Side-chain replacements in a minibinder against a durum wheat β-propeller protein

The target was the KIB1-4 β-propeller domain-containing protein of Triticum turgidum subsp. durum, possibly a single domain of it: MLLANVFSGCTYDGDDDRCFLVGLDGHMLLVFRKRTSIFPGVLRFDTVTRQLVPMWSIGRFAIFVGHRRCVAVDADKFPGIEPNCVYFTRHLDRSARIWKYNFNLIQVISEDVDFLEHDDQFVLVADRPFTIIHLLSSYIINMPDSQLPF

The starting design was a 91-residue minibinder: DDDDYEYVQNLDPETRDKLKEMLEALHENAGSDYELDFDEMFASDAFKFQFYFAEDDDGNERLVIRFTDDGDTYYYLYVNEDGTVELDIEN

Modelled complex:
Amino acid sequence: MLLANVFSGCTYDGDDDRCFLVGLDGHMLLVFRKRTSIFPGVLRFDTVTRQLVPMWSIGRFAIFVGHRRCVAVDADKFPGIEPNCVYFTRHLDRSARIWKYNFNLIQVISEDVDFLEHDDQFVLVADRPFTIIHLLSSYIINMPDSQLPF
Amino acid sequence: DDDDYEYVQNLDPETRDKLKEMLEALHENAGSDYELDFDEMFASDAFKFQFYFAEDDDGNERLVIRFTDDGDTYYYLYVNEDGTVELDIEN
């Protein structure tokens, strides 16, 4: 069962169970992460079979998926981004950490990219200069329209 | 929750077309007597949708696609683990 394989081992608990629609290389993808799951997931709508099917590779692309945003990038265009990986957040309380799932290795590791909550924003805990991973991680973890404090 | 919706007008045309094709297929797979005119719905500037997971009565997770074209009638497409689809409507 294709959908069962994607959803297996996931437990919904509160607001962390997000799915995002992402256009990538002519495909429409559903990208998700669940708070309690070790692995993020990617589904593709197959227009021939008219079914949602899991993806086990995203090739040269990388996906960043956070609490409110999801973006796909061509890793060949951005040194420092590892292709065929999903960068994601898990526990969004007073702090957050970026994790990386590698489709080739079937492995999740910490990226050592950390944030602390301050004034309804997640603030990067890192020394300058900031990497592209830092910038994209900051983009996906924060609310797009909520920050107009001035 | 309005923060969790995405508006169809914010999607690029290729993604909009693929989303429409998917919703048409899932609606057809649901086998519901309730007719939906997706051409008309996708023409609405108010069309918004969200995806999330919910448990069925047996505790199995299923994908939910919740959408509305007018903010008053909400449609729920449930995609179950076995691939079956159900439509529910909330006014």
């Amino acid at each position: 069962m294709l959908l069962a394989n994607v959803f297996s081992g996931c437990t919904y608990d509160g607001d962390d169970d997000r799915c995002f629609l992402v256009g990538l290389d002519g495909h429409m993808l559903l990208v998700f992460r669940k708070r309690t799951s070790i692995f993020p997931g990617v589904l593709r709508f197959d227009t021939v079979t008219r079914q949602l099917v899991p993806m086990w590779s995203i090739g040269r692309f990388a996906i960043f998926v956070g609490h409110r945003r999801c973006v796909a990038v061509d890793a060949d265009k951005f040194p420092g981004i590892e292709p065929n990986c999903v960068y994601f957040t898990r526990h969004l309380d007073r702090s957050a950490r970026i994790w990386k799932y590698n489709f080739n290795l079937i492995q999740v590791i910490s990226e050592d990219v950390d944030f602390l909550e301050h004034d309804d924003q997640f603030v990067l805990v890192a020394d300058r200069p900031f990497t592209i991973i830092h910038l994209l991680s900051s983009y996906i973890i924060n609310m797009p329209d909520s920050q107009l404090p001035f | 929750d309005d923060d969790d919706y995405e508006y169809v007008q914010n999607l690029d045309p290729e993604t909009r077309d693929k989303l429409k094709e998917m919703l048409e297929a899932l609606h057809e797979n649901a086998g519901s007597d309730y007719e939906l005119d997706f051409d008309e719905m996708f023409a609405s500037d108010a069309f918004k949708f969200q995806f999330y997971f919910a448990e069925d009565d047996d505790g199995n997770e299923r994908l939910v696609i919740r959408f509305t074209d007018d903010g008053d009638t909400y449609y729920y497409l449930y995609v179950n683990e076995d691939g079956t689809v159900e439509l529910d409507i909330e006014n």

The site lay on target strands and adjoining loops. The binder's first helix covered the target's hydrophobic Leu21, Met28 and Phe45, while its first strand lay against Cys19, Leu30 and Phe32. Around the edges, acidic binder residues paired with target Arg18, Lys34, Arg50 and Arg68. All structures were models, and all binding outcomes were predicted from them, not measured.

1. Checked in silico, K18W looked neutral for binding. In the binder's first helix, Lys18 had hydrogen-bonded to the backbone of target Gly26 and rested on Met28. Tryptophan lost that bond but packed against Gly26, Met28 and Thr47, while the binder shifted and lost packing elsewhere. Gains and losses may have cancelled, and lysine stayed.

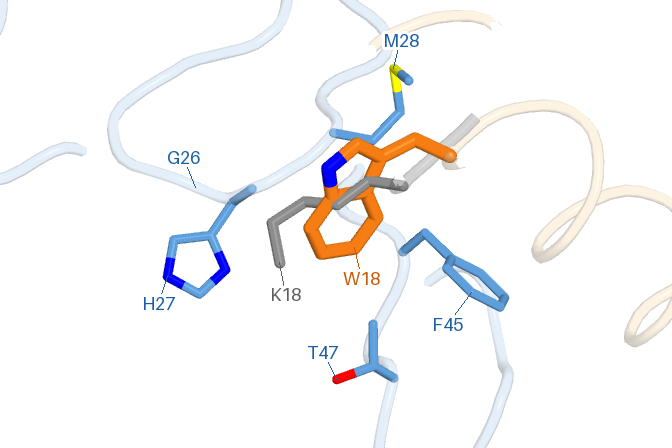
K18W near target Gly26, Met28 and Thr47, with the old side chain gray, the new one orange and target residues blue. Dashes in these pictures mark polar contacts in a single prediction; the text counts only contacts that most of the models share.

2. With E21W and L63R, the predicted grip was far weaker than the starting design's, and no reliable pose emerged. The binder's helical Glu21 had lain against target Phe45, and its second-strand Leu63 had grazed Cys19, Leu30 and Leu52. A charge among those nonpolar residues was a plausible cause, though the rejected replacements could not be separated.

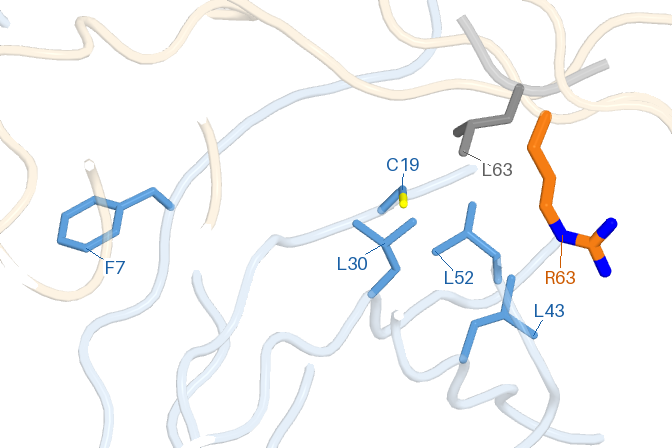
L63R beside target Cys19, Leu30 and Leu52.

3. Assuming the binder acquired D3F and M22V, the complex was expected to be less stable. Binder loop residue Asp3 had formed a salt bridge with target Arg68, and helical Met22 had packed on Met28 and Phase45's ring. Phenylalanine cannot pair charges and valine has less reach, but the uncertain pose left the cause open. Neither was kept.

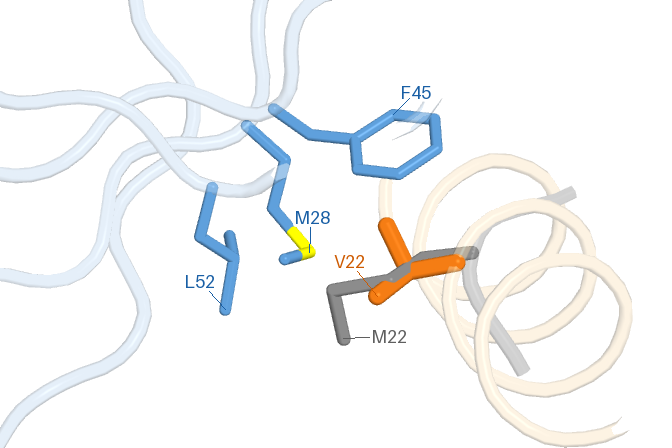
M22V near target Met28, Phe45 and Leu52.

4. The next candidate combined M22Y and D82E, with essentially no change in predicted binding. Binder Tyr22 covered target Met28 and Phe45 as methionine had, suggesting room for a ring, while loop position 82 made no lasting contact either way. The shifted binder gained packing elsewhere but lost its salt bridge to target Arg50. The starting design remained in place.

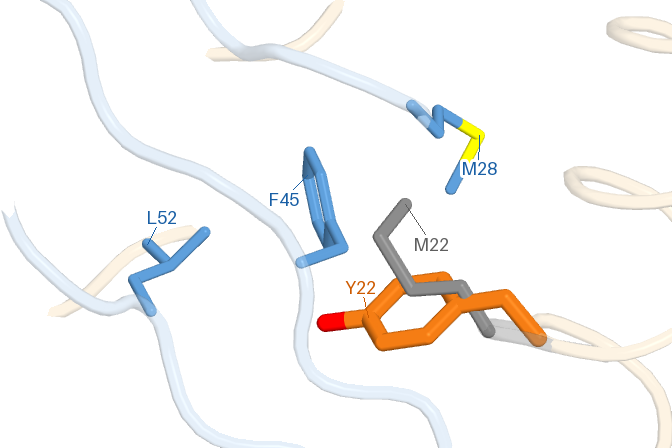
M22Y with target Met28, Phe45 and Leu52.

5. For F51I, computed binding increased. On the binder's first strand, Phe51 had packed against target Cys19, Leu21 and Leu30. Isoleucine retained the Cys19 and Leu30 contacts and, in a shifted pose, formed a backbone-to-backbone hydrogen bond with Cys19. A smaller, β-branched side chain suits a strand and probably let the main chains approach. This became the best design so far.

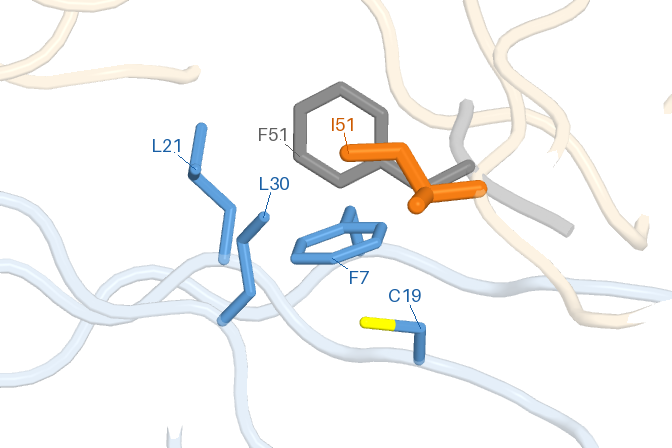
F51I among target Cys19, Leu21 and Leu30.

6. Carrying N29R and L63E, the binder was predicted to bind far less readily than the best design so far, and could not be placed reliably. Its helical Asn29 had hydrogen-bonded to the backbone of target Arg50, and Leu63 had packed on Cys19. Burying a charge at 63 was again suspect, although arginine near target Arg50 could also have hurt. Both were discarded.

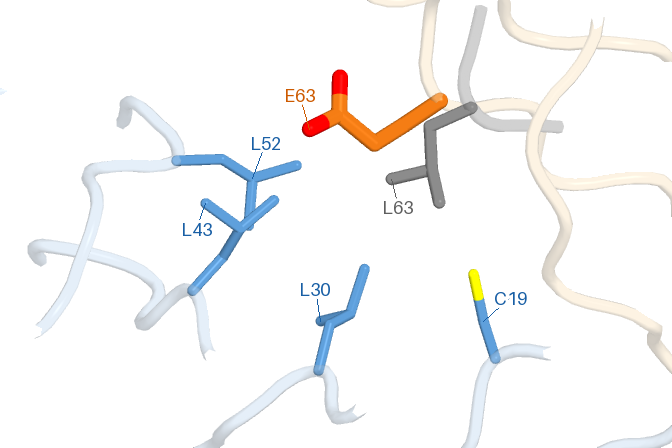
L63E near target Cys19, Leu30 and Leu52.

7. In silico, M22I looked like a step down. Isoleucine still touched target Met28 and Phe45, but the pose moved, taking binder Leu11 and Thr15 off target Leu21, and binder Leu19 off Met28. Branching close to the backbone, which valine shares, may have seated the helix less well. Methionine was retained.

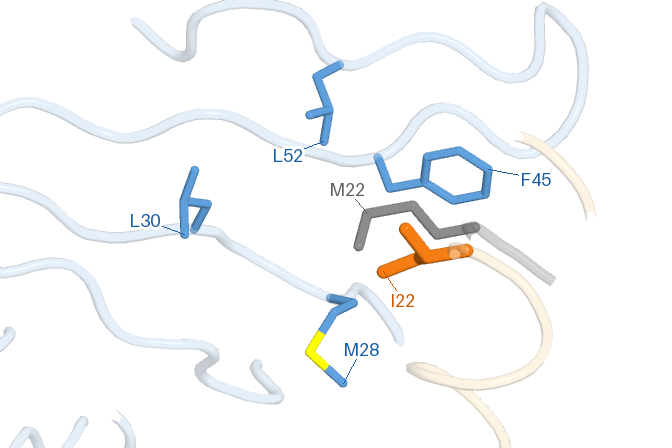
M22I against target Met28 and Phe45.

8. With E21K, the modelled grip was about the same. Binder Glu21 had rested on target Thr47, whereas lysine only brushed Phe45 in a shifted pose. The tolerated charge reversal suggested that this helical position did not depend on being acidic. The replacement was not adopted.

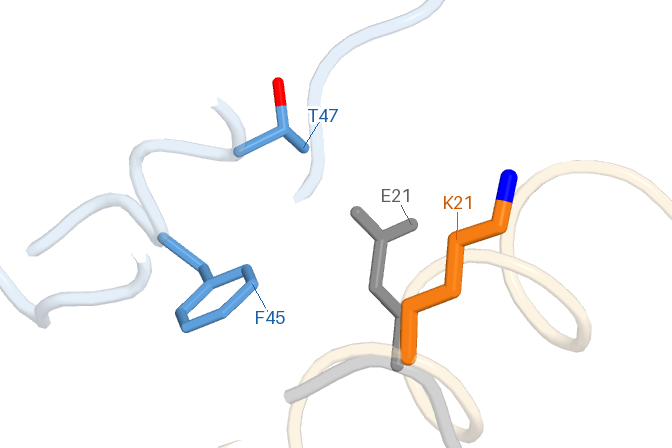
E21K beside target Phe45 and Thr47.

9. Given L19F, the complex was expected to be more stable. Both side chains packed from the binder's helix onto target Leu21 and Met28, and the broader ring probably covered that nonpolar patch more fully. The gain came even though the binder shifted and its Leu11 and Thr15 left target Leu21. Phe19 joined Ile51 in the best design so far.

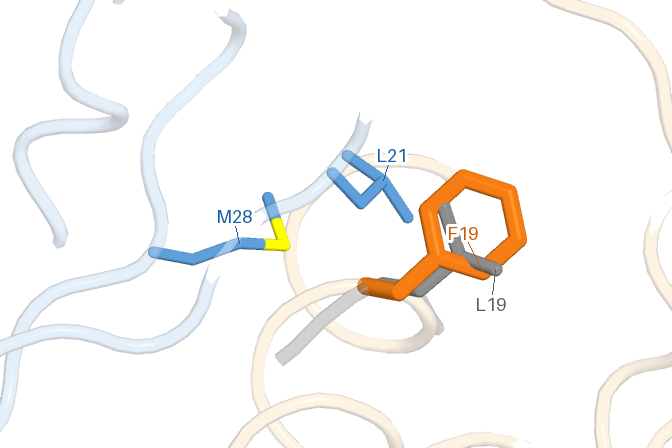
L19F over target Leu21 and Met28.

10. The replacement L63A brought a steep decline in predicted binding. Binder Leu63 had packed on target Leu30, whereas alanine made no steady contact. The pose moved, breaking the backbone hydrogen bonds from binder Ile51 to target Cys19 and from binder Phe53 to target Asp17. Leucine apparently supported this strand pairing with its nonpolar bulk, and it was kept.

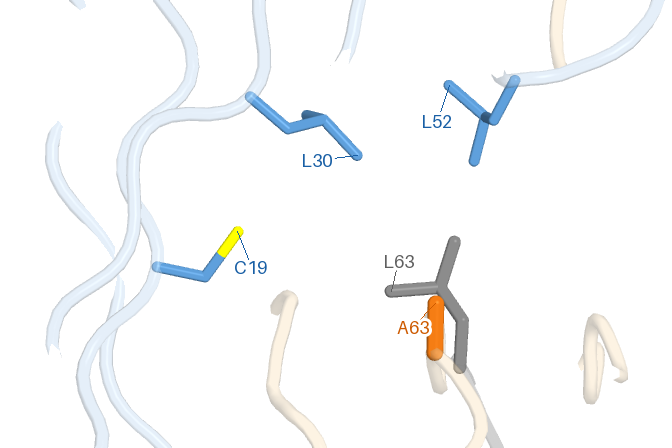
L63A near target Cys19, Leu30 and Leu52.

11. For K18Q with F49I, the computed change in binding was negligible. Binder Gln18 kept lysine's packing on target His27 and Met28, reached Thr47, and hydrogen-bonded to the Gly26 and Met28 backbone. On the first strand, Ile49 met target Leu21 as phenylalanine had. The added bonds brought no net benefit, and neither replacement was carried forward.

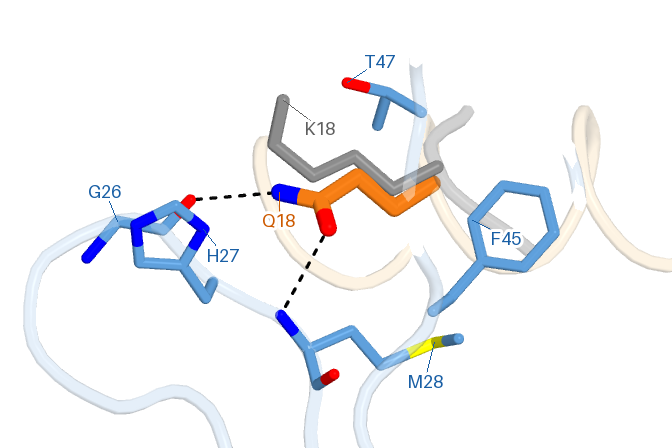
K18Q near target Gly26, His27, Met28 and Thr47.

12. Bearing E21T and Y78T, the binder was predicted to bind less readily. Its Glu21 had packed on target Phe45 and Thr47, but the shorter threonine only skimmed Phe45. Position 78, on the third strand, had no stable target contact before or after. Lost reach, or a β-branched residue in the helix, might have mattered, but neither replacement was isolated. Both were dropped.

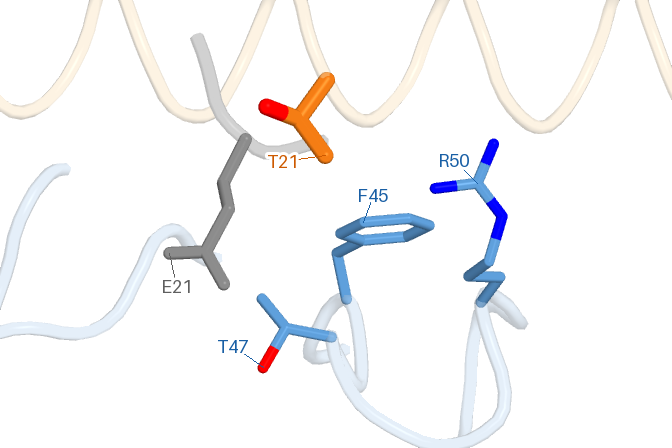
E21T near target Phe45, Thr47 and Arg50.

13. Checked computationally, M22K with E61S looked like a major setback, and gave no dependable pose. Binder Met22 had nestled among target Met28, Phe45 and Leu52, while second-strand Glu61 had formed a salt bridge with Lys34. The rejected candidate put a charge at a hydrophobic patch and removed an ion pair, either of which could have been costly.

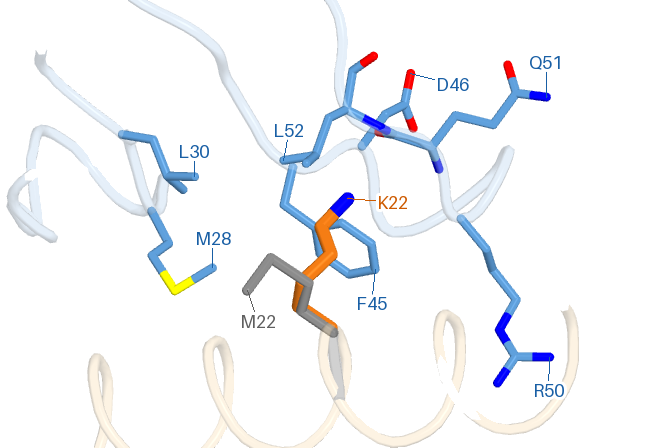
M22K, laid onto the earlier design's pose, near target Met28, Phe45 and Leu52.

14. With F19H and E24Y, the predicted grip weakened sharply. Binder His19 retained phenylalanine's contact with target Leu21 but lost Met28, while helical position 24 only grazed Arg50 in either form. Binder Phe53 also lost its backbone bond to target Asp17. The more polar ring at 19 was the likelier cause, though it was not tested alone. Neither replacement survived.

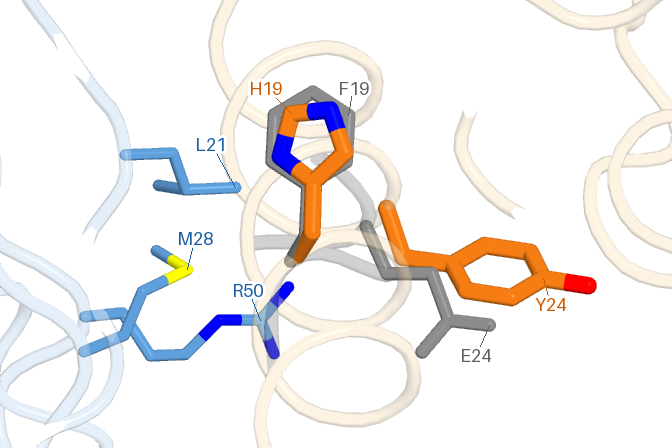
F19H and E24Y with target Leu21, Met28 and Arg50.

15. Once the binder acquired Q50L and E55Y, the modelled complex was more stable. Neither first-strand position had held a steady target contact. Now Leu50 packed on target Tyr12 and Arg18, and Tyr55 on Thr36. In the adjusted pose, binder Asp4 hydrogen-bonded to target Tyr12, and binder Lys18 to the Gly26 backbone. The pair probably helped by extending the interface onto target loops, and both entered the best design so far.

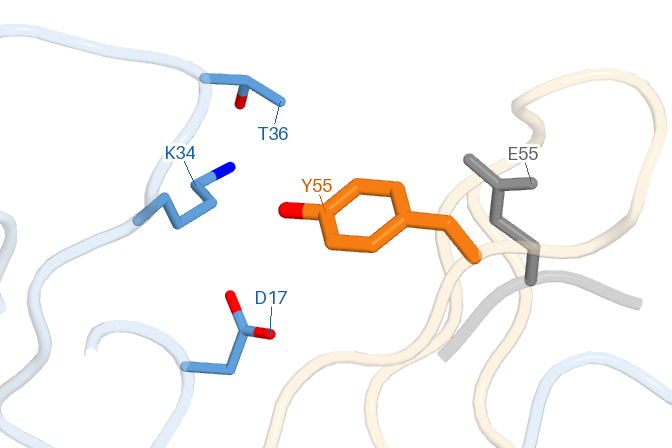
E55Y near target Asp17, Lys34 and Thr36.

16. The replacement Y78E left predicted binding essentially unchanged. Binder Tyr78 had only brushed target Ser8 and Cys10, and glutamate just reached Gly9. This peripheral position seemed to contribute little, although the binder's helix lost its hold on the Gly26 backbone and some Met28 packing. Tyrosine stayed.

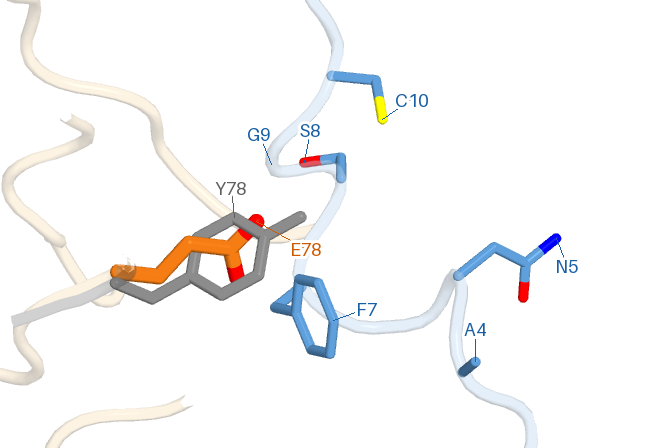
Y78E beside target Ser8, Gly9 and Cys10.

17. For E14N, computed binding held level. In the binder's helix, Glu14 had scarcely reached target Gly26, whereas asparagine hydrogen-bonded to its backbone. Such a bond may merely replace one to water, and the candidate was set aside.

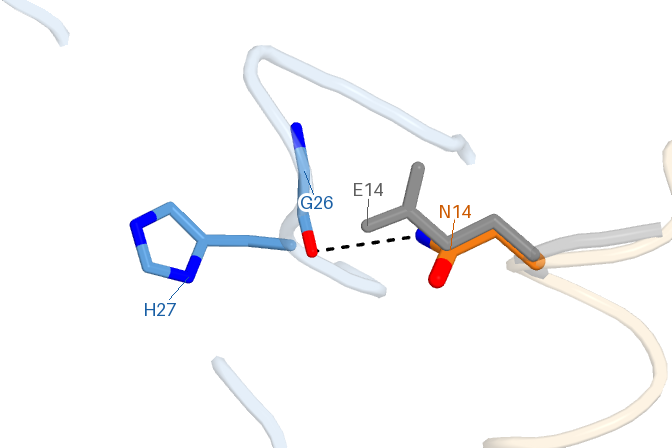
E14N near target Gly26 and His27.

18. With D4V in place, the binder was predicted to bind about as before. Its loop residue Asp4 had packed on and hydrogen-bonded to target Tyr12, and formed salt bridges with Arg18 and Arg68. Valine retained only the backbone hydrogen bond to Arg18. Those ion pairs perhaps offered little net gain over solvation. Aspartate remained.

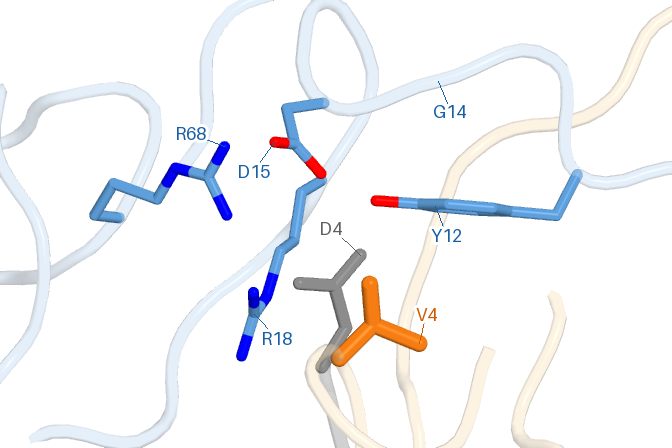
D4V near target Tyr12, Arg18 and Arg68.

The best design overall was candidate 15, carrying L19F, Q50L, F51I and E55Y. It had a confidently modelled interface and was predicted to bind far better than the start: DDDDYEYVQNLDPETRDKFKEMLEALHENAGSDYELDFDEMFASDAFKFLIYFAYDDDGNERLVIRFTDDGDTYYYLYVNEDGTVELDIEN

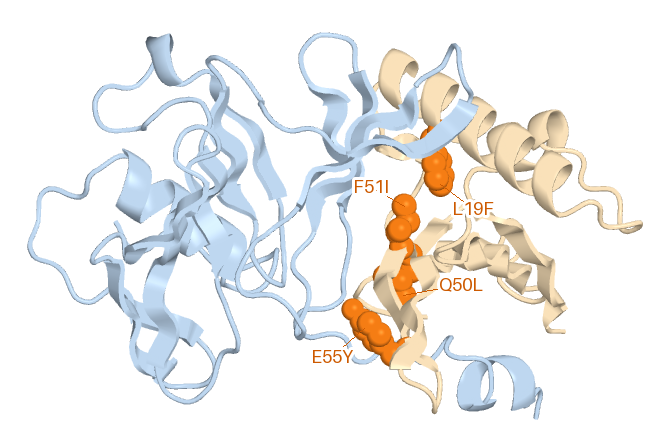
The whole final complex, with the target pale blue, the binder pale orange and side chains differing from the start as orange spheres.

The predictions favored a hydrophobic helix face beside a strand paired with the target's backbone. On the helix, they preferred phenylalanine at binder position 19, over target Leu21 and Met28, and methionine at 22, against Met28 and Phe45, where tyrosine also appeared tolerable. On the strands, they favored isoleucine at 51, with binder residues 51 and 53 bonded to the backbone of target Cys19 and Asp17, and leucine at 63 in support. Leucine at 50 and tyrosine at 55, taken together, extended the packing to target Tyr12, Arg18 and Thr36.

The predictions argued against shrinking binder Leu63 or β-branching at 22. Less certainly, because the evidence came from paired replacements, they disfavored charge at either position and a polar ring at 19. Extra hydrogen bonds near target Gly26 and the salt bridges of binder Asp4 made little computed difference.